Our target was a bacterial cysteine-rich CPCC domain-containing protein.

The target sequence: MLVSSILNSEVMMVRYTCPCCGYQTLEEEPPGTYDICRICFWENDGVQFDDPDYEGGANTVSLRQAQQNYIQFGASERLFCDDVRKPNKHDRKDPDWRPFSSKLT

The starting nanobody, numbered sequentially along its chain: QVQLVESGGGLVQPGGSLRLSCVASGFFDDNYISNWFRQAPGKEREFVAGVTKDGRYTYYADSVKGRFTVSRDDAKNTVYLQMNSLKPEDTGVYYCKRTDLGALLELWGQGTQVTVSS

In silico complex, binder last:
């Protein structure tokens, strides 16, 4: 019963949407927490969250580019491809999340 | 068990230099990324510099580019931040962070104070 109660508590904890991949993996609400999404390895940098094209933050690419990278090869940055994991049935994707469109022109 | 310890902070005049060290005590494999952050009083913690897992890429906040250099020495389990041409706006507590990519274990150091003042 205690183990079951602890597990139910953890299942009910709020997880926040990763802005890169849309899965609810973050323990703290964006922006500005610097925690890392366990699926795509985006590091939650508040400046890059507020300006999706900013490249001078904790991630080597902008948020917009990281979203395209995730679509293309499953990680926020190419250097993480051998370290990330694919989402599984226990991962929850935010139904309201949408990636940014690619930049025009 | 595994801890990060920053050192090398202190009081320095504008234009001076400091080298911060972030030593991992205990076992820590080479498959990690490491970042430096800083926090001035009353402000949010901000990214300063990072180094990727093979040490090939280093990257910097715009405010420190050309003045700061991050490096890693895996034989000593240490990541360094060389800070040159220091300015009063560089004042703050500097934190190192490491992320073990295999287990996705994130560790933060306790911070070291850097004060740039006349």
């Amino acid at each position: 019963m205690l183990v079951s109660s602890i597990l139910n508590s953890e299942v009910m904890m709020v997880r926040y949407t990763c802005p890169c991949c849309g899965y609810q993996t973050l323990e703290e609400e964006p922006p500005g927490t610097y925690d890392i999404c366990r699926i795509c390895f985006w590091e939650n940098d508040g400046v890059q969250f507020d300006d999706p094209d900013y490249e001078g933050g904790a991630n080597t690419v902008s948020l917009r580019q990281a979203q395209q990278n995730y679509i293309q090869f499953g990680a926020s940055e190419r250097l993480f491809c051998d370290d990330v994991r694919k989402p599984n049935k226990h991962d929850r994707k935010d139904p309201d999340w949408r990636p940014f469109s690619s930049k025009l022109t | 068990q595994v801890q990060l310890v920053e050192s090398g902070g202190g009081l320095v005049q504008p234009g001076g230099s400091l080298r911060l060290s972030c030593v991992a005590s205990g076992f820590f494999d080479d498959n990690y990324i490491s970042n430096w952050f800083r926090q001035a009083p009353g402000k949010e913690r901000e990214f300063v510099a990072g180094v990727t897992k093979d040490g090939r890429y280093t990257y910097y906040a715009d405010s420190v580019k050309g003045r700061f250099t991050v490096s890693r020495d895996d034989a000593k389990n240490t990541v360094y931040l060389q800070m040159n041409s220091l300015k009063p706006e560089d004042t703050g507590v500097y934190y190192c962070k490491r992320t073990d990519l295999g287990a996705l274990l994130e560790l933060w150091g306790q911070g070291t104070q850097v004060t740039v003042s006349s």

Every structure and every effect on binding here was computed, not measured.

The first mutant had isoleucine in place of the binder's Asn35, a CDR1 residue that hydrogen-bonded to the target's Glu43. For this change, predicted binding was lower. Isoleucine only grazed Glu43, although the binder's Tyr57 gained a contact with the target's Leu79. The likely cost was leaving a carboxylate without its hydrogen-bond donor. The starting design remained our reference.

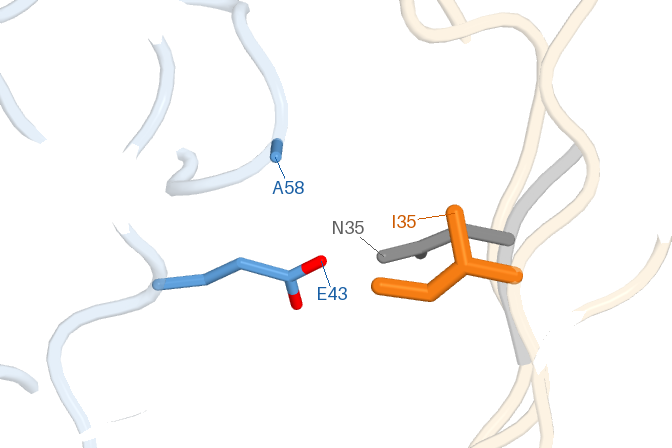
Isoleucine in place of Asn35 near the target's Glu43 and Ala58, with the old side chain gray, the new one orange and the target blue. These views use one predicted model apiece and draw its polar contacts as dashes; the description keeps to bonds found in a majority of the models.

Next came aspartate in place of Tyr59 and glycine in place of Leu104. Tyr59, in CDR2, had packed against the target's Ala58 and Thr60 and hydrogen-bonded to the Ala58 backbone. Leu104, in CDR3, had rested on the target's Arg38 and Phe41. The predicted effect on affinity was severely detrimental, and no reliable binding arrangement emerged. Both changes removed packing surface, so either could have been responsible.

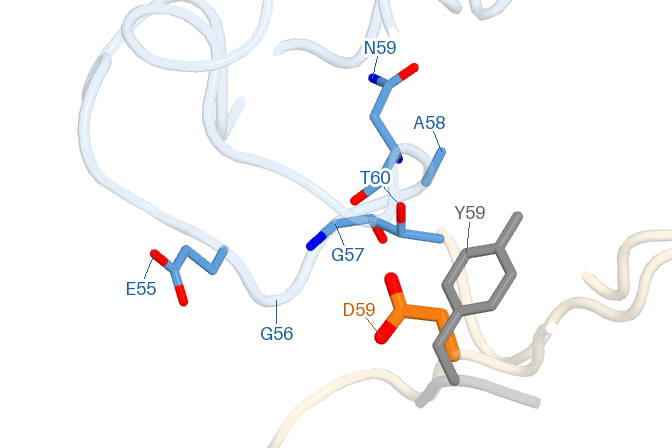
Aspartate in place of Tyr59, overlaid on the reference pose beside target residues Gly57 to Thr60.

We then had leucine in place of Asn31, valine in place of Lys53 and tyrosine in place of Leu101. Asn31 in CDR1 had hydrogen-bonded to the target's Asp83, Lys53 in CDR2 had formed a salt bridge with it, and Leu101 in CDR3 had packed against it and the target's Phe41 and Phe80. Per the model, binding moved sharply downward, with no dependable pose. Stripping polar partners from Asp83 while adding a bulky ring nearby may have been too much.

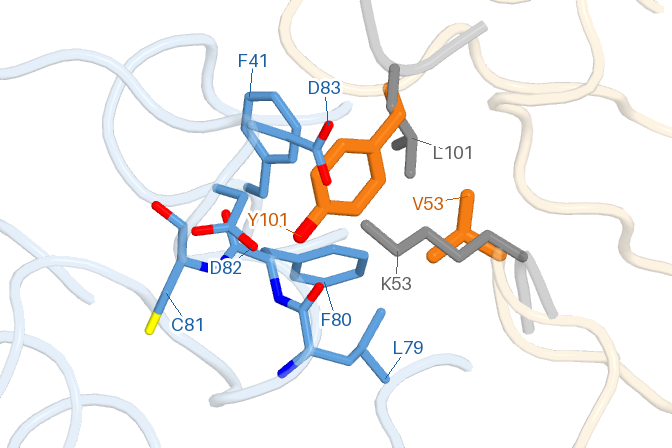
Tyrosine in place of Leu101 and valine in place of Lys53, overlaid on the reference pose near the target's Phe41, Phe80 and Asp83.

Another mutant carried alanine in place of Lys53, the partner of the target's Asp83, and proline in place of Leu104, which lay against the target's Arg38 and Phe41. With these in place, the target was predicted to be engaged far worse than by the reference. The binder could not be placed with confidence. Alanine cannot form a salt bridge, and proline may have distorted CDR3.

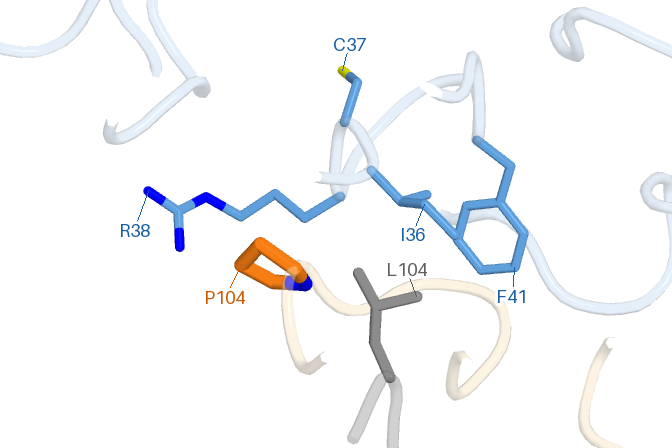
Proline in place of Leu104, overlaid on the reference pose near the target's Ile36, Arg38 and Phe41.

Then came asparagine in place of both Lys53 and Leu101, with leucine in place of Tyr59. The old residues had met the target around Asp83, Phe41 and Ala58, respectively. After these changes, the modelled binder held on much more loosely, and it sat differently. Its Asn53 hydrogen-bonded to the target's Tyr23, its Leu59 packed on Gln68 and Ile71, and its Asn101 brushed Cys81, Val84 and Lys86. These contacts apparently made a poor substitute for the original site.

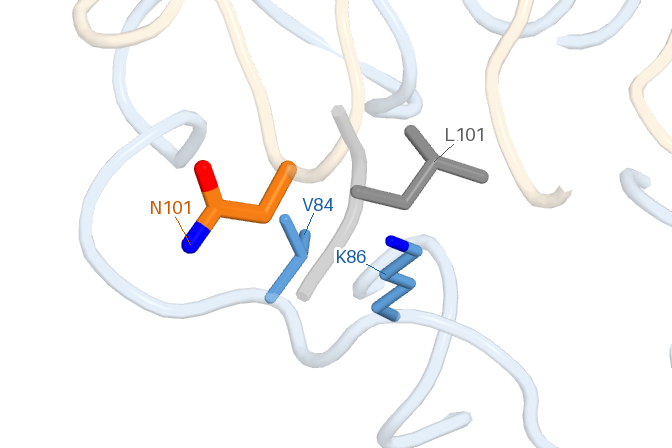
Asparagine in place of Leu101 near the target's Val84 and Lys86, with the reference overlaid on the mutant's pose.

Binding was next evaluated for aspartate in place of Asn35, the hydrogen-bond partner of the target's Glu43. This hurt predicted binding badly and left no trustworthy pose. Aspartate is nearly the same shape as asparagine, so the probable explanation was chemical: a donor had become a negative charge facing another negative charge.

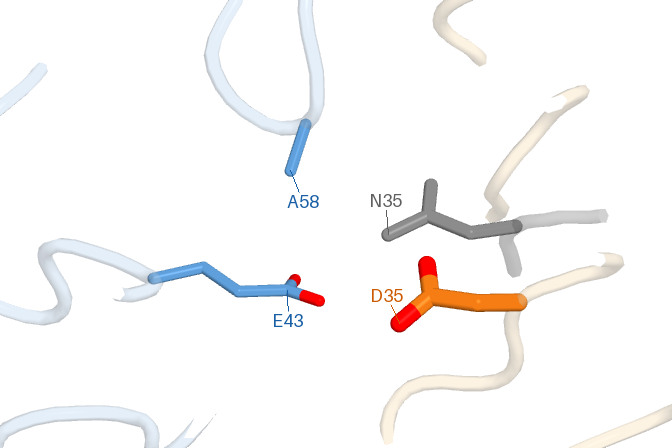
Aspartate in place of Asn35, with the target's Glu43 and Ala58.

The following mutant had phenylalanine in place of Tyr59, which packed on the target's Ala58 and Thr60 and bonded to the Ala58 backbone. For this change, computed binding was far lower, and the pose was uncertain. Only a hydroxyl had gone, which suggested that a polar group mattered here, at least in the starting design.

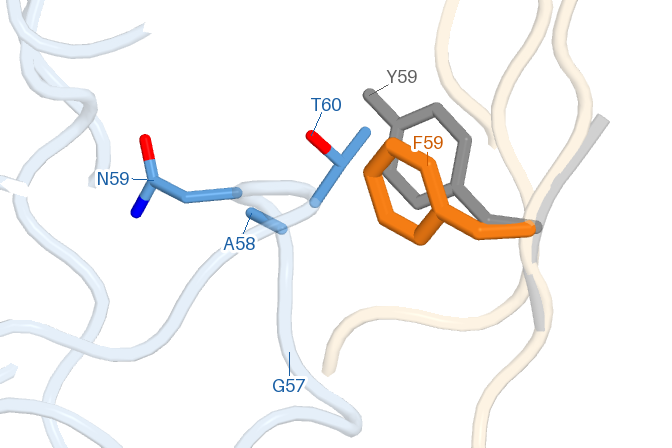
Phenylalanine in place of Tyr59, overlaid on the reference pose beside target residues Gly57 to Thr60.

Phenylalanine in place of Tyr59 then appeared alongside glycine in place of Asn35 and methionine in place of Leu101. The original residues had touched the target's Ala58, Glu43 and pair of phenylalanines, respectively. The expected effect on affinity was strongly detrimental, with no convincing pose. Phe59 had done similar damage alone, so we learned little about the other changes.

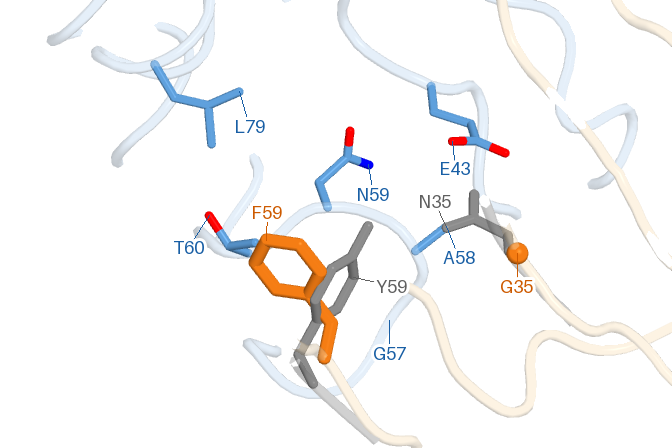
Phenylalanine in place of Tyr59 and glycine in place of Asn35, overlaid on the reference pose near the target's Glu43, Ala58 and Thr60.

Next we had aspartate in place of Asn35, serine in place of Thr52 and arginine in place of Tyr59. Asn35 had bonded to the target's Glu43, Thr52 in CDR2 had packed on its Leu79, and Tyr59 had covered its Ala58 and Thr60. Per the model, binding moved steeply downward, and no pose was credible. Asp35 alone could have accounted for that.

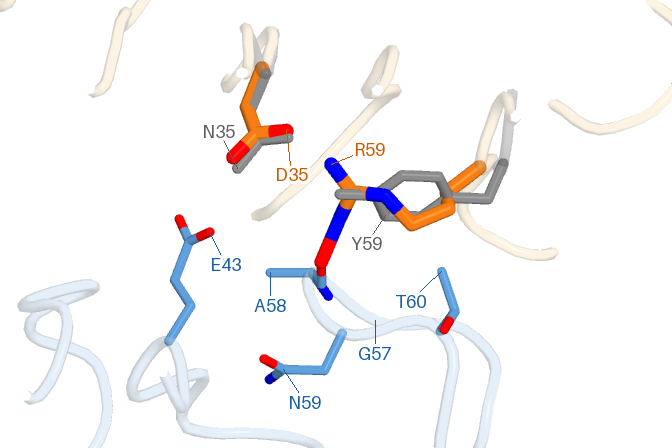
Arginine in place of Tyr59 and aspartate in place of Asn35, with the target's Glu43, Ala58 and Thr60.

Then came histidine in place of Lys53 and asparagine in place of Leu101. Both old residues had contacted the target's Asp83, and the leucine also its Phe41 and Phe80. With this pair in place, modelled engagement was far worse than for the reference, and the binder found no clear position. Histidine is mostly uncharged and asparagine suits aromatic surfaces poorly, so both may have contributed.

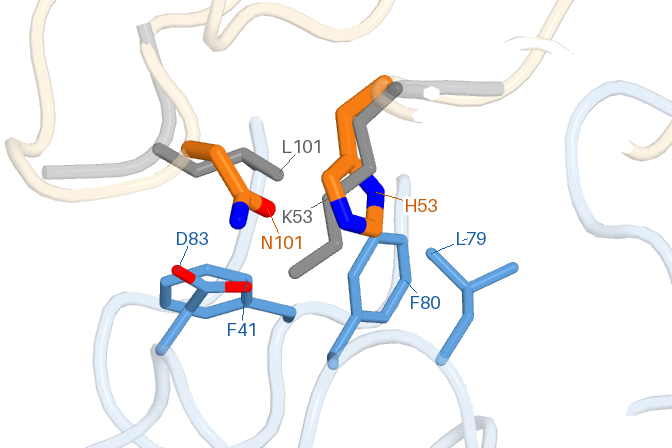
Asparagine in place of Leu101 and histidine in place of Lys53, overlaid on the reference pose near the target's Phe41, Phe80 and Asp83.

Another mutant put tryptophan in place of Asn35, beside the target's Glu43, and lysine in place of Leu101, against its Phe41 and Phe80. After these changes, the binder was predicted to hold on far more loosely, again without a reliable pose. Tryptophan may have crowded a small polar site, while lysine brought charge to a greasy one.

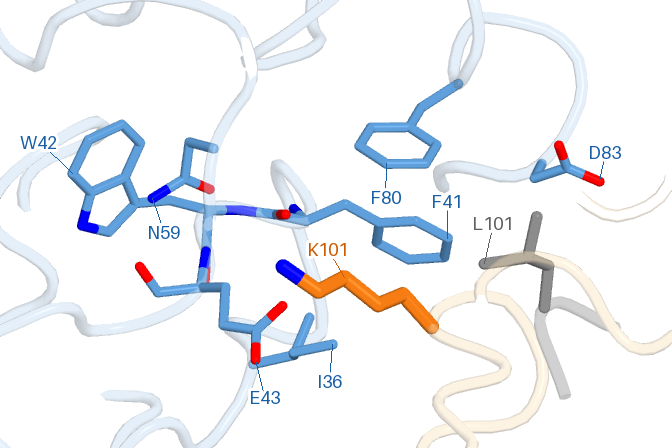
Lysine in place of Leu101, overlaid on the reference pose near the target's Phe41, Phe80 and Asp83.

Binding was then evaluated for aspartate in place of Gly55, a CDR2 residue with no lasting contact with the target. This helped predicted binding. The aspartate made no lasting contact either, but the binder's nearby Tyr57 now packed on the target's Thr60. The loop may have settled differently, though the contacts offered no direct explanation. This mutant became the reference.

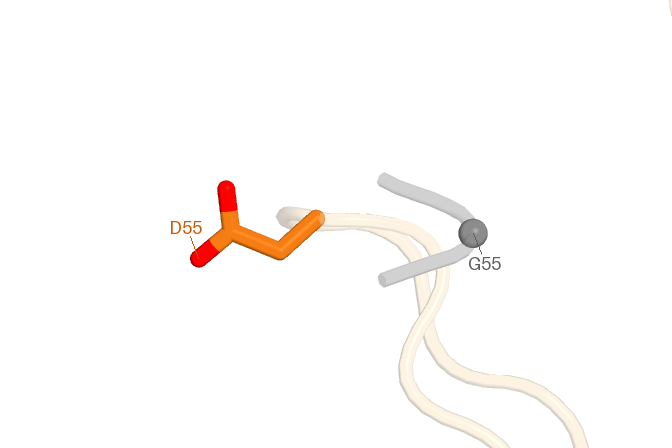
Aspartate in place of Gly55, with the earlier binder overlaid on the mutant's pose and no target residue close enough to draw.

On that background came alanine in place of Lys53, proline in place of Ala103 and phenylalanine in place of Leu104. Lys53 had paired with the target's Asp83, Leu104 had packed on its Arg38 and Phe41, and Ala103 had made no persistent contact. For this trio, predicted binding was much lower, and the pose changed. Ala53 met the target's Lys86, Pro103 grazed its Asp82, and Phe104 packed on its Cys81 and made a backbone hydrogen bond to Asp82. Losing the salt bridge while reshaping CDR3 plausibly dislodged the binder.

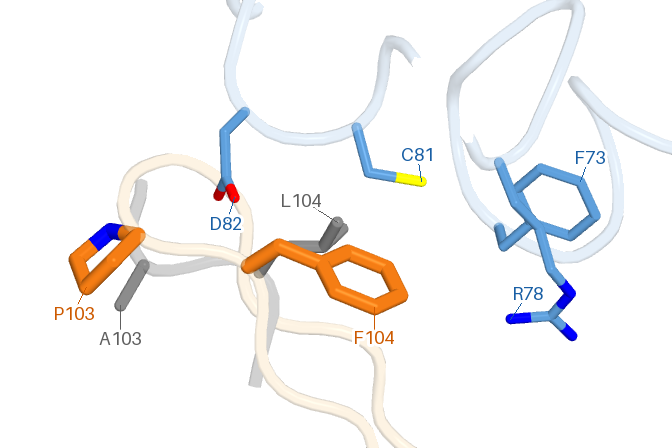
Phenylalanine in place of Leu104 and proline in place of Ala103 near the target's Cys81 and Asp82, with the reference overlaid on the mutant's pose.

The next mutant had arginine in place of Ile33, proline in place of Leu101 and alanine in place of Gly102. Ile33, in CDR1, had packed on the target's Phe80, Leu101 had touched its Phe41, Phe80 and Asp83, and Gly102 had skimmed Asp83. The predicted effect on affinity was beneficial. Arg33 packed on both phenylalanines and formed salt bridges with the target's Glu43 and Glu77. Pro101 kept the leucine's partners, and Ala102 packed on Asp83.

Elsewhere, the binder's Asn35 gained a hydrogen bond to the target's Ala58 backbone as Tyr59 lost its own, and Asn31 lost its bond to Asp83. Arginine, with its long stem and charged tip, seemed well suited to this aromatic and acidic patch, but no change was tested alone. All three went into the new reference.

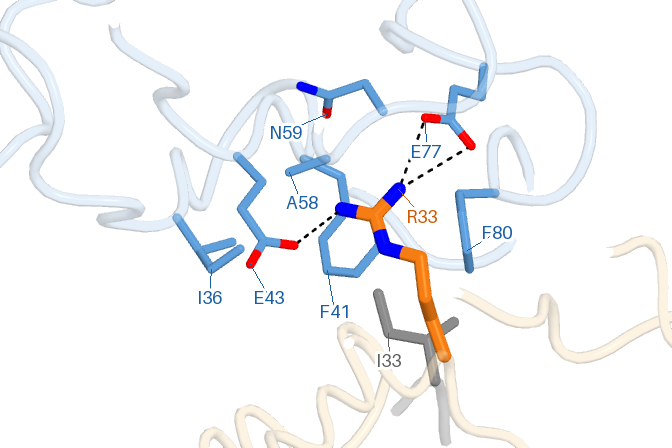
Arginine in place of Ile33, with the target's Phe41, Glu43, Glu77 and Phe80.

Then came lysine in place of Asn31, which by now scarcely reached the target's Asp83, and serine in place of Thr99, a CDR3 residue packed on its Ile36 and Phe41. Per the model, binding moved upward. Lys31 made no stable contact, and Ser99 only brushed Ile36. However, the binder's Tyr32 now packed on the target's Leu79 and Phe80 and hydrogen-bonded to Asp83, while Arg33 let go of Phe80, and Thr52 and Lys53 of Leu79. The gain may have come from this rearrangement, and both changes were carried forward.

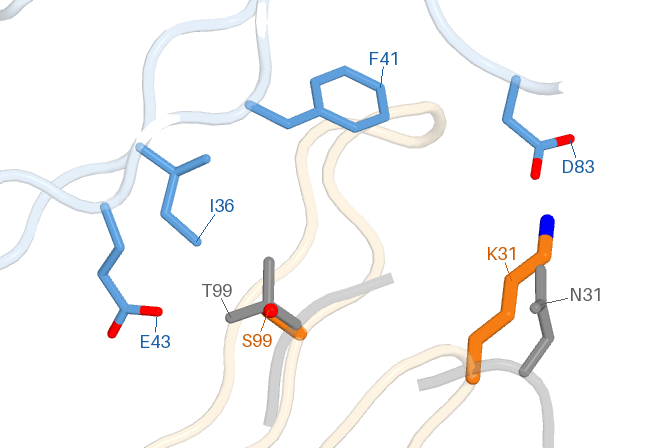
Serine in place of Thr99 and lysine in place of Asn31, with the target's Ile36, Phe41 and Asp83.

We next had aspartate in place of Asn35, which bonded to the target's Glu43 and Ala58 backbone, and histidine in place of Tyr59, which packed on its Thr60. With these in place, the target was predicted to be engaged worse than by the reference. His59 packed on Ala58 and Thr60 and bonded to the backbone of the target's Gly57 and Asn59, but Asp35 sat close to the like-charged Glu43. The binder's Tyr32 also shifted from Leu79 and Asp83 toward Ile36, Phe41 and Glu43. Repulsion was the likely problem, given how Asp35 had fared alone, and the reference stood.

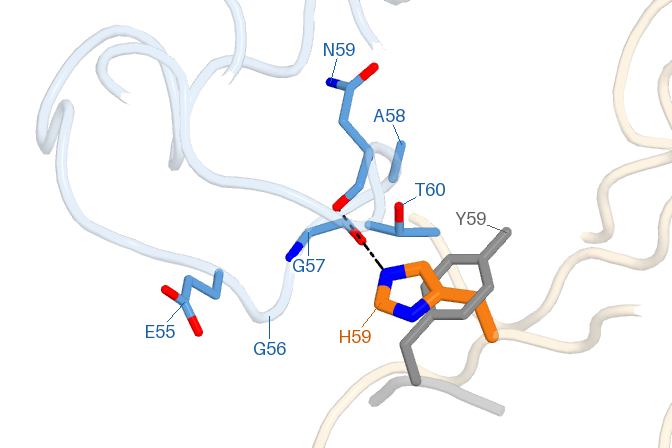
Histidine in place of Tyr59, beside target residues Gly57 to Thr60.

The best design therefore carried Lys31, Arg33, Asp55, Ser99, Pro101 and Ala102. Its predicted binding was far better than the starting design's, and its interface was modelled with confidence.

Its sequence: QVQLVESGGGLVQPGGSLRLSCVASGFFDDKYRSNWFRQAPGKEREFVAGVTKDDRYTYYADSVKGRFTVSRDDAKNTVYLQMNSLKPEDTGVYYCKRSDPAALLELWGQGTQVTVSS

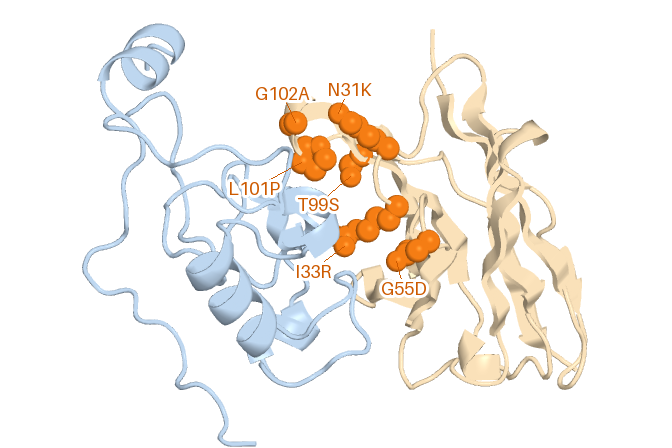
The whole final complex, with the target pale blue, the binder pale orange and the side chains that differ from the start as orange spheres.

So what did this target want? The predictions favored donors and positive charge around its Glu43, supplied by the binder's Asn35, Lys97 and Arg33, with the arginine also reaching Glu77. They favored compact nonpolar side chains, Pro101 and Ala102, on the target's Phe41, with Leu104 against its Arg38. Tyrosines served at the binder's position 32, over the target's Leu79, Phe80 and Asp83, and at 57 and 59, against its Thr60. The framework, never varied, gathered Phe37, Arg45, Phe47 and Trp108 around the target's Tyr34 and set Asp62 against its Tyr54.

The predictions argued most clearly against an acidic or hydrophobic residue at binder position 35, and against removing the Tyr59 hydroxyl from the starting design. Replacing Lys53 or Leu104, or putting a polar or aromatic residue at 101, also fared badly, though always in company with other changes.